How do you grip a surface that is partly oily, partly charged and partly exposed backbone? That is the problem posed by this site on isoform 2 of baculoviral IAP repeat-containing protein 5, or survivin. An N-terminal loop rich in alanine and proline lies beside a largely helical region where hydrophobic side chains mix with acidic and basic ones.

The target sequence: MGAPALPQIWQLYLKNYRIATFKNWPFLEDCACTPERMAEAGFIHCPTENEPDLAQCFFCFKELEGWEPDDNPIEEHRKHSPGCAFLTVKKQMEELTVSEFLKLDRQRAKNKIVCMIENKD

The starting design, an 85-residue minibinder: SILMILAQVDRLTNNPGIVTLEGFRIIYDDTSRRINATRSARVIEMLISVLRRKKAEAEARGDDDASIHQAIIDVAEARLRELRQ

This is the structural model for those sequences.
Amino acid sequence: MGAPALPQIWQLYLKNYRIATFKNWPFLEDCACTPERMAEAGFIHCPTENEPDLAQCFFCFKELEGWEPDDNPIEEHRKHSPGCAFLTVKKQMEELTVSEFLKLDRQRAKNKIVCMIENKD
Amino acid sequence: SILMILAQVDRLTNNPGIVTLEGFRIIYDDTSRRINATRSARVIEMLISVLRRKKAEAEARGDDDASIHQAIIDVAEARLRELRQ
Repeated sequence: MGAPALPQIWQLYLKNYRIATFKNWPFLEDCACTPERMAEAGFIHCPTENEPDLAQCFFCFKELEGWEPDDNPIEEHRKHSPGCAFLTVKKQMEELTVSEFLKLDRQRAKNKIVCMIENKD
Repeated sequence: SILMILAQVDRLTNNPGIVTLEGFRIIYDDTSRRINATRSARVIEMLISVLRRKKAEAEARGDDDASIHQAIIDVAEARLRELRQ
């Protein structure tokens, strides 16, 4: 396909784009933390040489690693980043109004700035 | 046409409590196709100029819709680069 239906800066709001980031992810069938379930919880796969299972929430930028097959991604996300507004959205992203979406994206943009400051390279 | 593109952008920015993200996806896809079918760099430059003015007006009002204008500007700028290869 084709062109995605969203601007590039917002593509990660769609679960399928998050699923697509998972490469060589070891937890497939018979696991709780499959790529689909990781993506449903807001995670993208961000592997490094030292952290091959590093996953990051696209919205709050919290990074988690050391995944085990029975980990529940939503519960791990809530435990380690309880203030993440993505976790409070009860609708599918596609069902939000543009007004609701832009309010969320304002928070995401603030989260990104905070993340960049805290990481300092 | 440029007028159709601008009318669709206005639909998004005038109805943000009604149009859903799914509706935005449809409009954005259609708008992108129209921009990418445009062959005149001058027409694309005119579109970008209008969108930048709308974005600045939205920023002055404190409105969130500035980012909608930027999203379309990004598509138009990519098309302009393509036409100038």

All structures and outcomes here are computed rather than measured, with binding predicted from a model's assessment of the interface. Each variant is built on and compared with the working design, the best so far, and its substitutions are kept only if it improves on that design.

What does R25D do? The binder's R25, in helix 2, touches target A5 and L6 and forms a salt bridge with target E94.

Prediction: The calculation disfavors it. Aspartate hydrogen-bonds to the backbone of target L6 and reaches L14, but the salt bridge is gone. Replacing a positive charge with a negative one near E94 probably outweighs those gains.

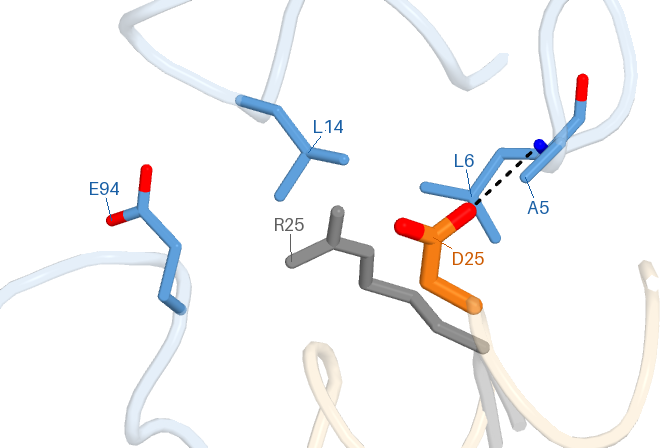
R25D, with the old side chain in gray, the new one in orange, and target A5, L6, L14 and E94 in blue. The close-ups each come from a single predicted structure, whose polar contacts are dashed; the discussion ignores those that don't recur across predictions.

How does E22R fare? Also in helix 2, the binder's E22 rests against target E94, and their backbones share a hydrogen bond.

Prediction: By the model, this variant is more likely to bind, and it becomes the working design. Arginine keeps those contacts and adds a salt bridge to E94, plausibly turning repulsion into attraction. Binder F24 also picks up target V98.

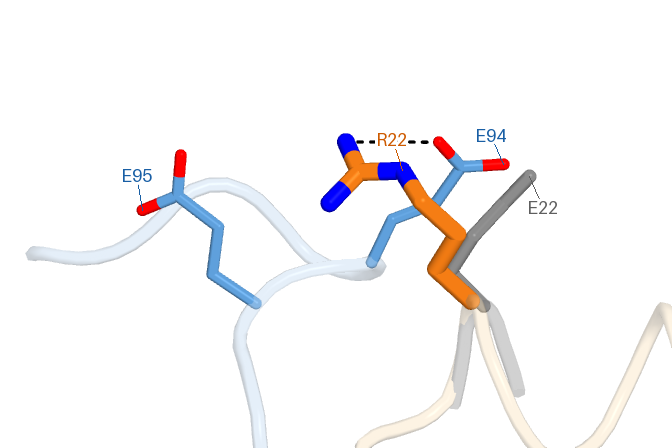
E22R beside target E94 and E95.

What about N36T, farther along helix 2, where asparagine has no lasting contact with the target?

Prediction: It is disfavored. Threonine meets target P4, as do binder S32 and V75, while binder L21 loses target M93. That loss may matter more than the gains along the loop.

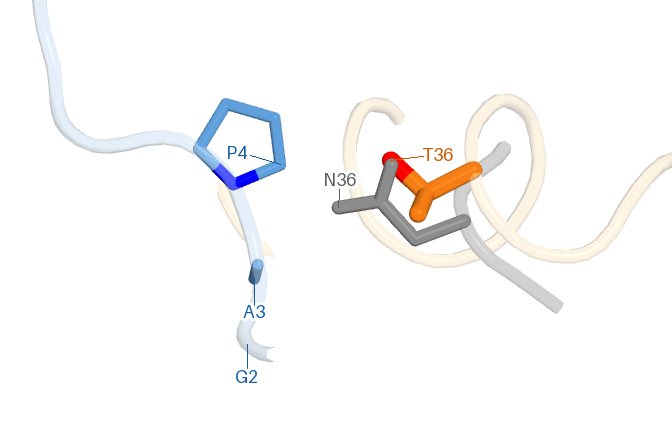
N36T near target G2, A3 and P4.

What follows from D29R, which reverses the charge of a helix 2 residue that only grazes target A3, P4 and A5?

Prediction: The calculation favors it, and R29 is carried forward. Arginine brushes the same residues just as lightly, so the contacts do not explain the improvement.

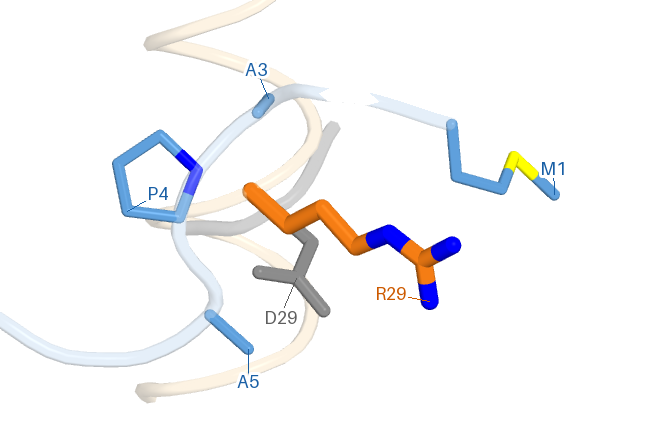
D29R alongside target M1, A3, P4 and A5.

How does the model treat I26Y? This helix 2 isoleucine makes no consistent contact with the target.

Prediction: Binding is about as likely as before, so I26 stays. Although binder R25 adds close contact with target E94, tyrosine itself finds no partner, which probably explains the indifference.

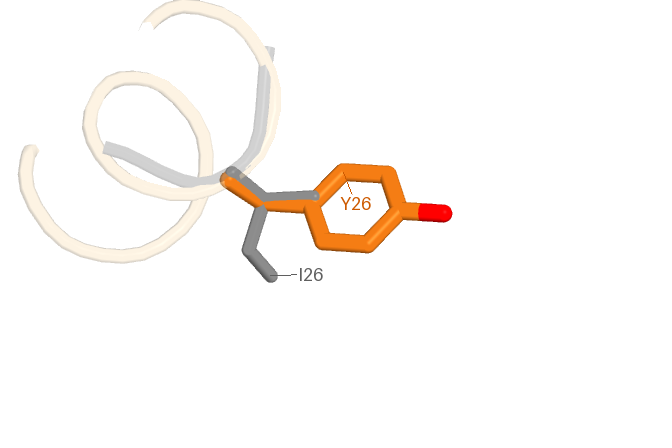
I26Y, with no target residue close enough to draw.

What happens with L12I, in helix 1, where leucine has no steady hold on the target?

Prediction: The variant is favored and becomes the working design. Isoleucine reaches target V98, and binder I68 gains target W10. Moving the side chain's branch closer to the backbone may improve the hydrophobic fit without adding bulk.

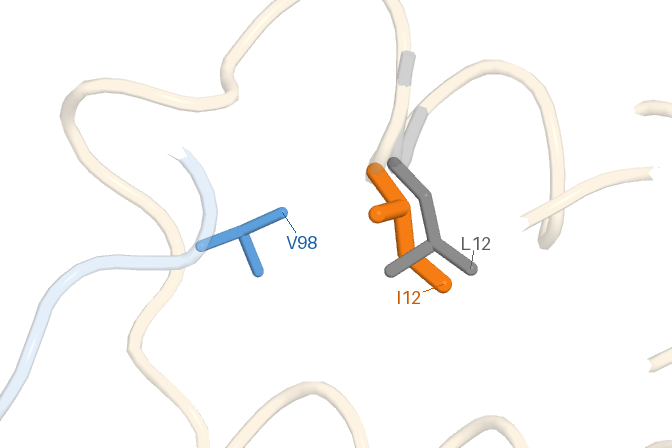
L12I next to target V98.

What is the effect of L21F? In helix 2, the binder's L21 nestles among target M93, E94 and F101, with a backbone hydrogen bond to L96.

Prediction: Binding becomes less likely, by the model. Phenylalanine retains these contacts and adds target L6, but binder R25 loses its hydrogen bond to the backbone of target A5. The larger ring may nudge its neighbors out of position.

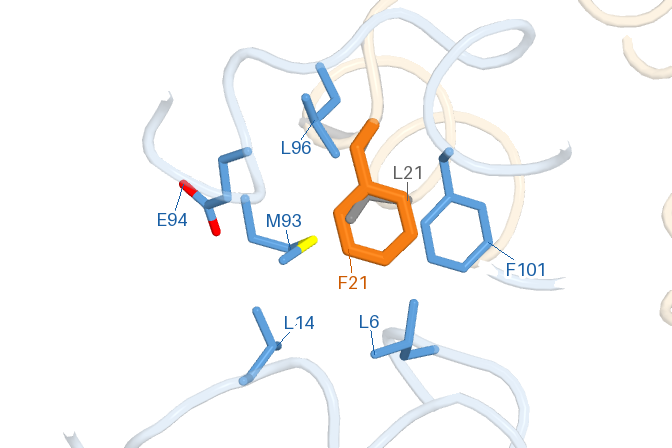
L21F among target L6, M93, E94, L96 and F101.

How do S32W, D65V and S67A perform together? Binder S32, in helix 2, skims target A3. In helix 4, D65 grazes target L102 and S67 touches target W10.

Prediction: The calculation favors the combination, and all three are kept. Tryptophan lies across target G2, A3 and P4, while V65 and A67 make their predecessors' contacts. Binder R29 settles against target A3 and A5, and binder I68 against V98, though binder R25 loses target L14 and binder Y28 loses P4 and A5. A broad ring plausibly suits a loop with such small side chains, but no single substitution can take the credit.

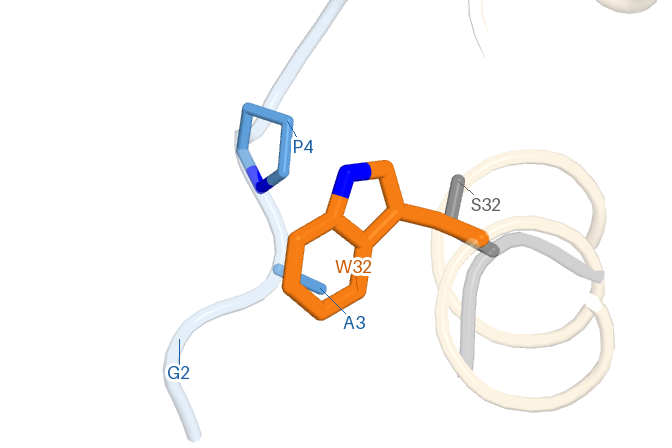
S32W with target G2, A3 and P4.

What about combining P16V, R29V and A71S? The binder's loop residue P16 touches target V98 and S99 and shares backbone hydrogen bonds with them. Its R29 meets target A3 and A5, and its A71, in helix 4, meets target P7 and W10.

Prediction: The model sees little difference, so none is kept. V16 preserves the loop's contacts, V29 lets go of target A5, and S71 of W10. Binder I68 loses target V98, while binder R25 regains L14. These shifts may be minor, or they may offset one another.

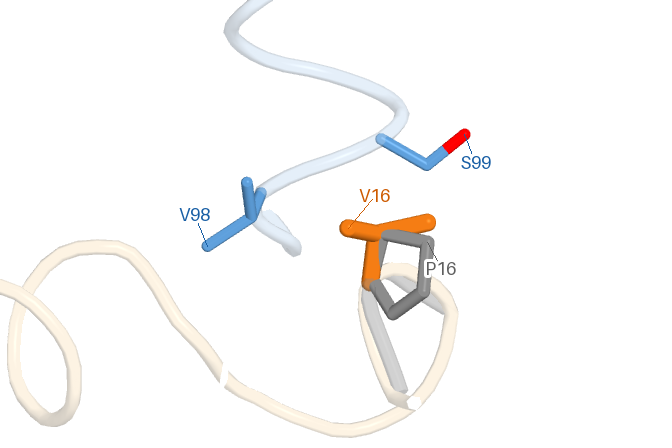
P16V beside target V98 and S99.

How does L21F fare in the updated working design? Leucine still contacts target M93, E94 and F101 and bonds to the L96 backbone.

Prediction: Again the calculation disfavors it. The ring adds target L6 and binder R25 gains L14, but R25's hydrogen bond to target A5 disappears, as does binder R22's salt bridge to E94. The repeat strengthens the suspicion that bulk here disturbs nearby polar contacts.

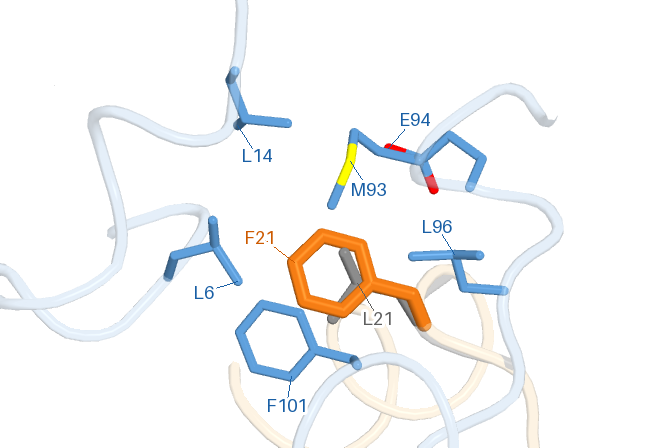
L21F amid target L6, L14, M93, E94 and F101.

What does R29E do, placing an acid where the binder's arginine leans on target A3 and A5?

Prediction: The outcome is essentially unchanged, and R29 remains. Glutamate touches the same alanines. Neither is charged, so positive charge seems unnecessary here, at least in this working design.

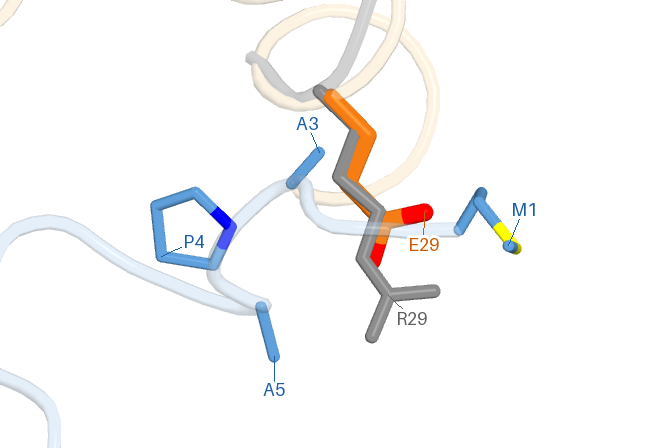
R29E near target M1, A3, P4 and A5.

What comes of L21A, which shortens the side chain lying against target M93, E94 and F101?

Prediction: This variant is less likely to bind, by the model. Alanine keeps the E94 contact and the backbone bond to target L96 but cannot reach M93 or F101. It probably leaves a hydrophobic hollow underfilled.

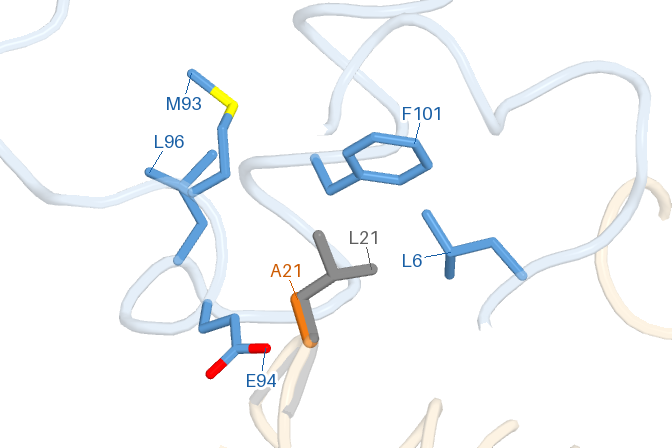
L21A with target L6, M93, E94, L96 and F101.

How does P16A compare? It removes the proline ring from a binder residue that touches target V98 and S99 and bonds to their backbone.

Prediction: The calculation has no real preference, and P16 stays. Alanine reproduces the contacts, suggesting that the backbone does most of the work here.

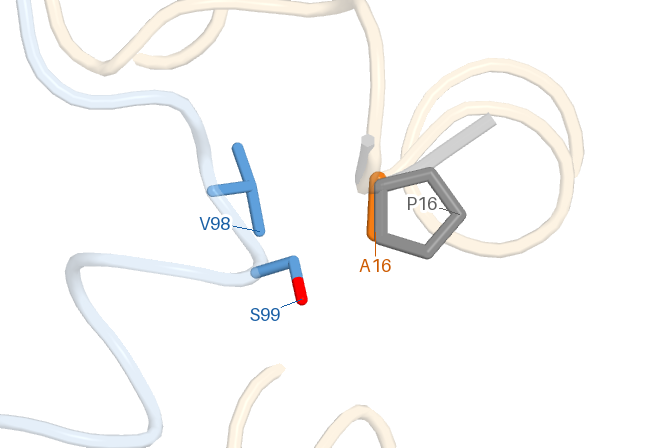
P16A next to target V98 and S99.

And G17N, at the neighboring loop glycine, which only brushes target T97 and S99?

Prediction: It comes out roughly level and is not kept. Asparagine forms a hydrogen bond to S99, but that may merely replace bonds that both groups would otherwise make with water.

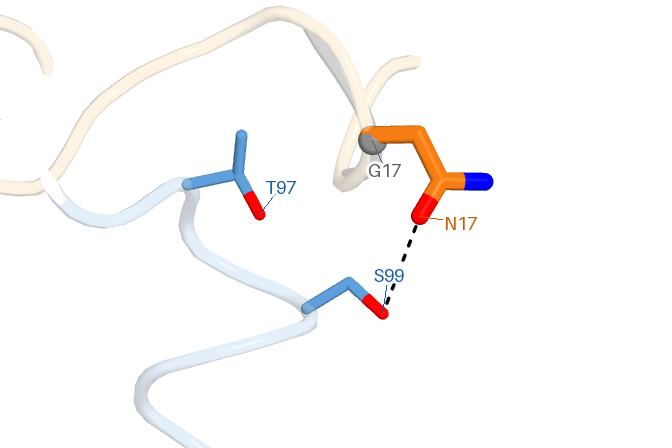
G17N alongside target T97 and S99.

What happens when I12N, P16V and R25Y come together? Binder I12 touches target V98, and binder P16 holds V98 and S99. Binder R25 contacts target A5, L6 and E94, bonding to the A5 backbone and bridging to E94.

Prediction: The calculation strongly disfavors this variant. N12 loses V98, V16 scarcely reaches it, and the loop's backbone bonds shift to binder G17. Y25 meets target L6 and L14 and bonds to the W10 backbone, abandoning A5 and E94. Binder R22 loses its salt bridge too, and binder V19 and L21 lose their packing against target V98 and M93, respectively. Since P16V appeared earlier in a neutral variant, the other substitutions are likelier causes, though their effects cannot be separated.

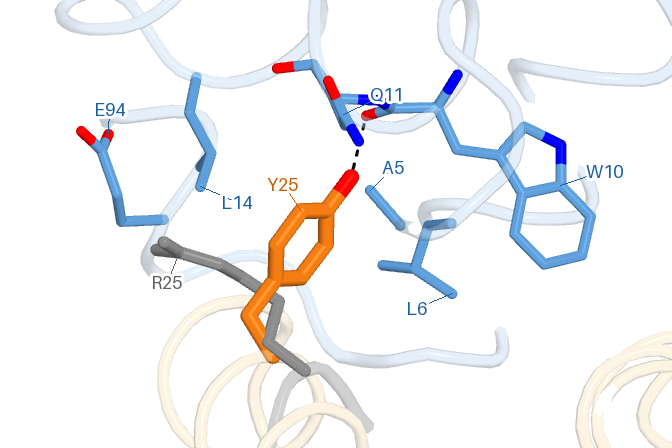
R25Y among target A5, L6, W10, L14 and E94.

What does P16S do, putting a small polar side chain where proline meets target V98 and S99?

Prediction: By the model, binding is about equally likely, so the working design stands. Serine keeps the contacts and backbone bonds, again suggesting a tolerant position. Binder R22 adds a salt bridge to target E95 without evident benefit.

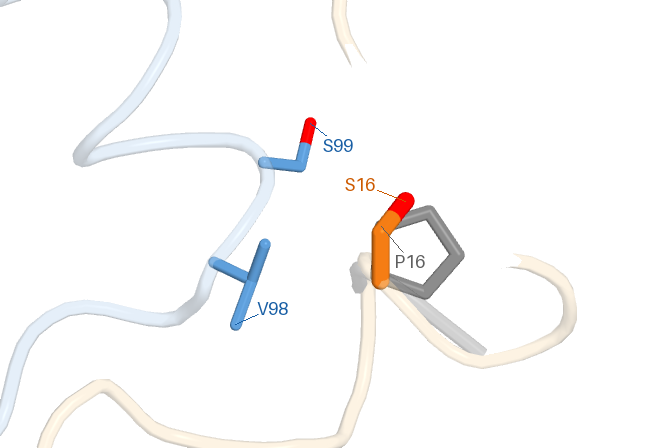
P16S with target V98 and S99.

What is the result of L21R, which swaps the leucine beside target M93, E94 and F101 for a long, charged side chain?

Prediction: The model finds it far less likely to bind. Arginine keeps leucine's partners, adds packing against target L96 and forms a salt bridge to E94. However, binder R22 loses its own bridge, and binder R25 its bond to target A5. Burying a charge among hydrophobic groups is probably costly, and the arginines may compete for E94.

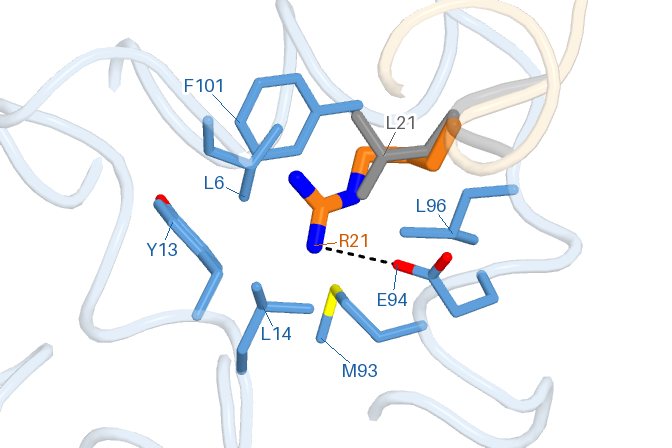
L21R amid target L6, M93, E94, L96 and F101.

How does D64T fare? In helix 4, the binder's D64 touches target L102 and forms a salt bridge with R106.

Prediction: It is neither favored nor disfavored, and D64 stays. Threonine keeps the L102 contact and gives up the bridge, which perhaps contributes little because water screens the charges.

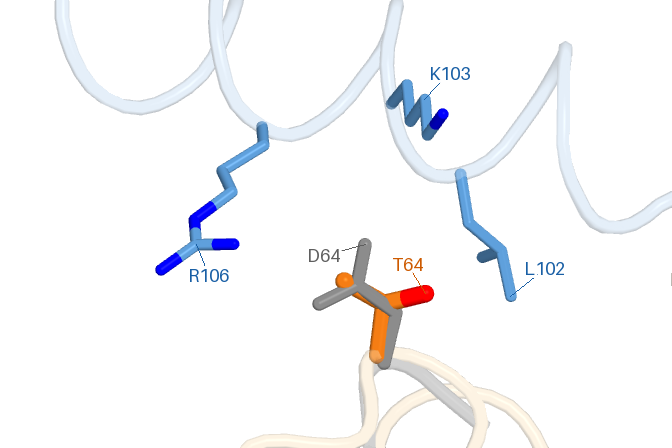
D64T near target L102, K103 and R106.

What about R25H, replacing the binder arginine that rests on target L6 and links the A5 backbone to E94?

Prediction: The substitution is disfavored by the calculation. Histidine still touches A5 and L6 but loses the hydrogen bond and all contact with E94, while binder Y28 and R29 gain target P4. Shorter and mostly neutral, histidine seems unable to span the same gap.

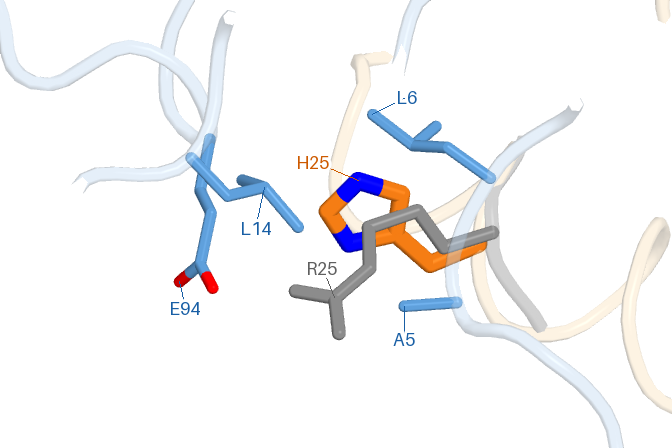
R25H beside target A5, L6, L14 and E94.

The best design overall carries L12I, E22R, D29R, S32W, D65V and S67A. By the model, it is far more likely to bind than the starting design, and its interface is predicted with confidence.

Its sequence: SILMILAQVDRITNNPGIVTLRGFRIIYRDTWRRINATRSARVIEMLISVLRRKKAEAEARGDDVAAIHQAIIDVAEARLRELRQ

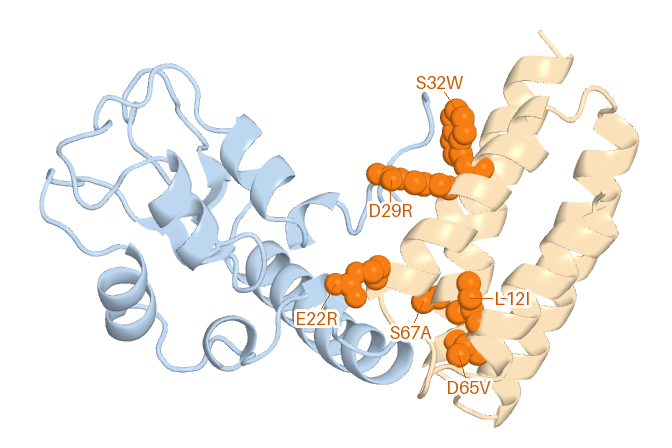
The final complex, with the target in pale blue, the binder in pale orange, and side chains that differ from the start as orange spheres.

For this target, the predictions favor an interface centered on binder helix 2. Position 21 calls for a medium-sized hydrophobic side chain against target M93 and F101, with leucine preferred to alanine, phenylalanine and especially arginine. Arginines at binder positions 22 and 25 pair with target E94, and the latter also reaches the A5 backbone.

Around that center, the favored design offers nonpolar surface. Binder I12 and V19 meet target V98, while binder F24, A67, I68 and A71 gather around target W10. The binder's aromatic Y28 and W32 cover the target's N-terminal loop, although W32 and A67 are supported only as part of a combination. Binder position 16 appears to work through its backbone, and positions 26, 29 and 64 tolerate some change.

The predictions argue against resizing or charging position 21, leaving an acid at 22, or replacing the arginine at 25. They also counsel against accepting new contacts at the expense of the hydrophobic fit beside target M93 and F101 or the salt bridges to E94.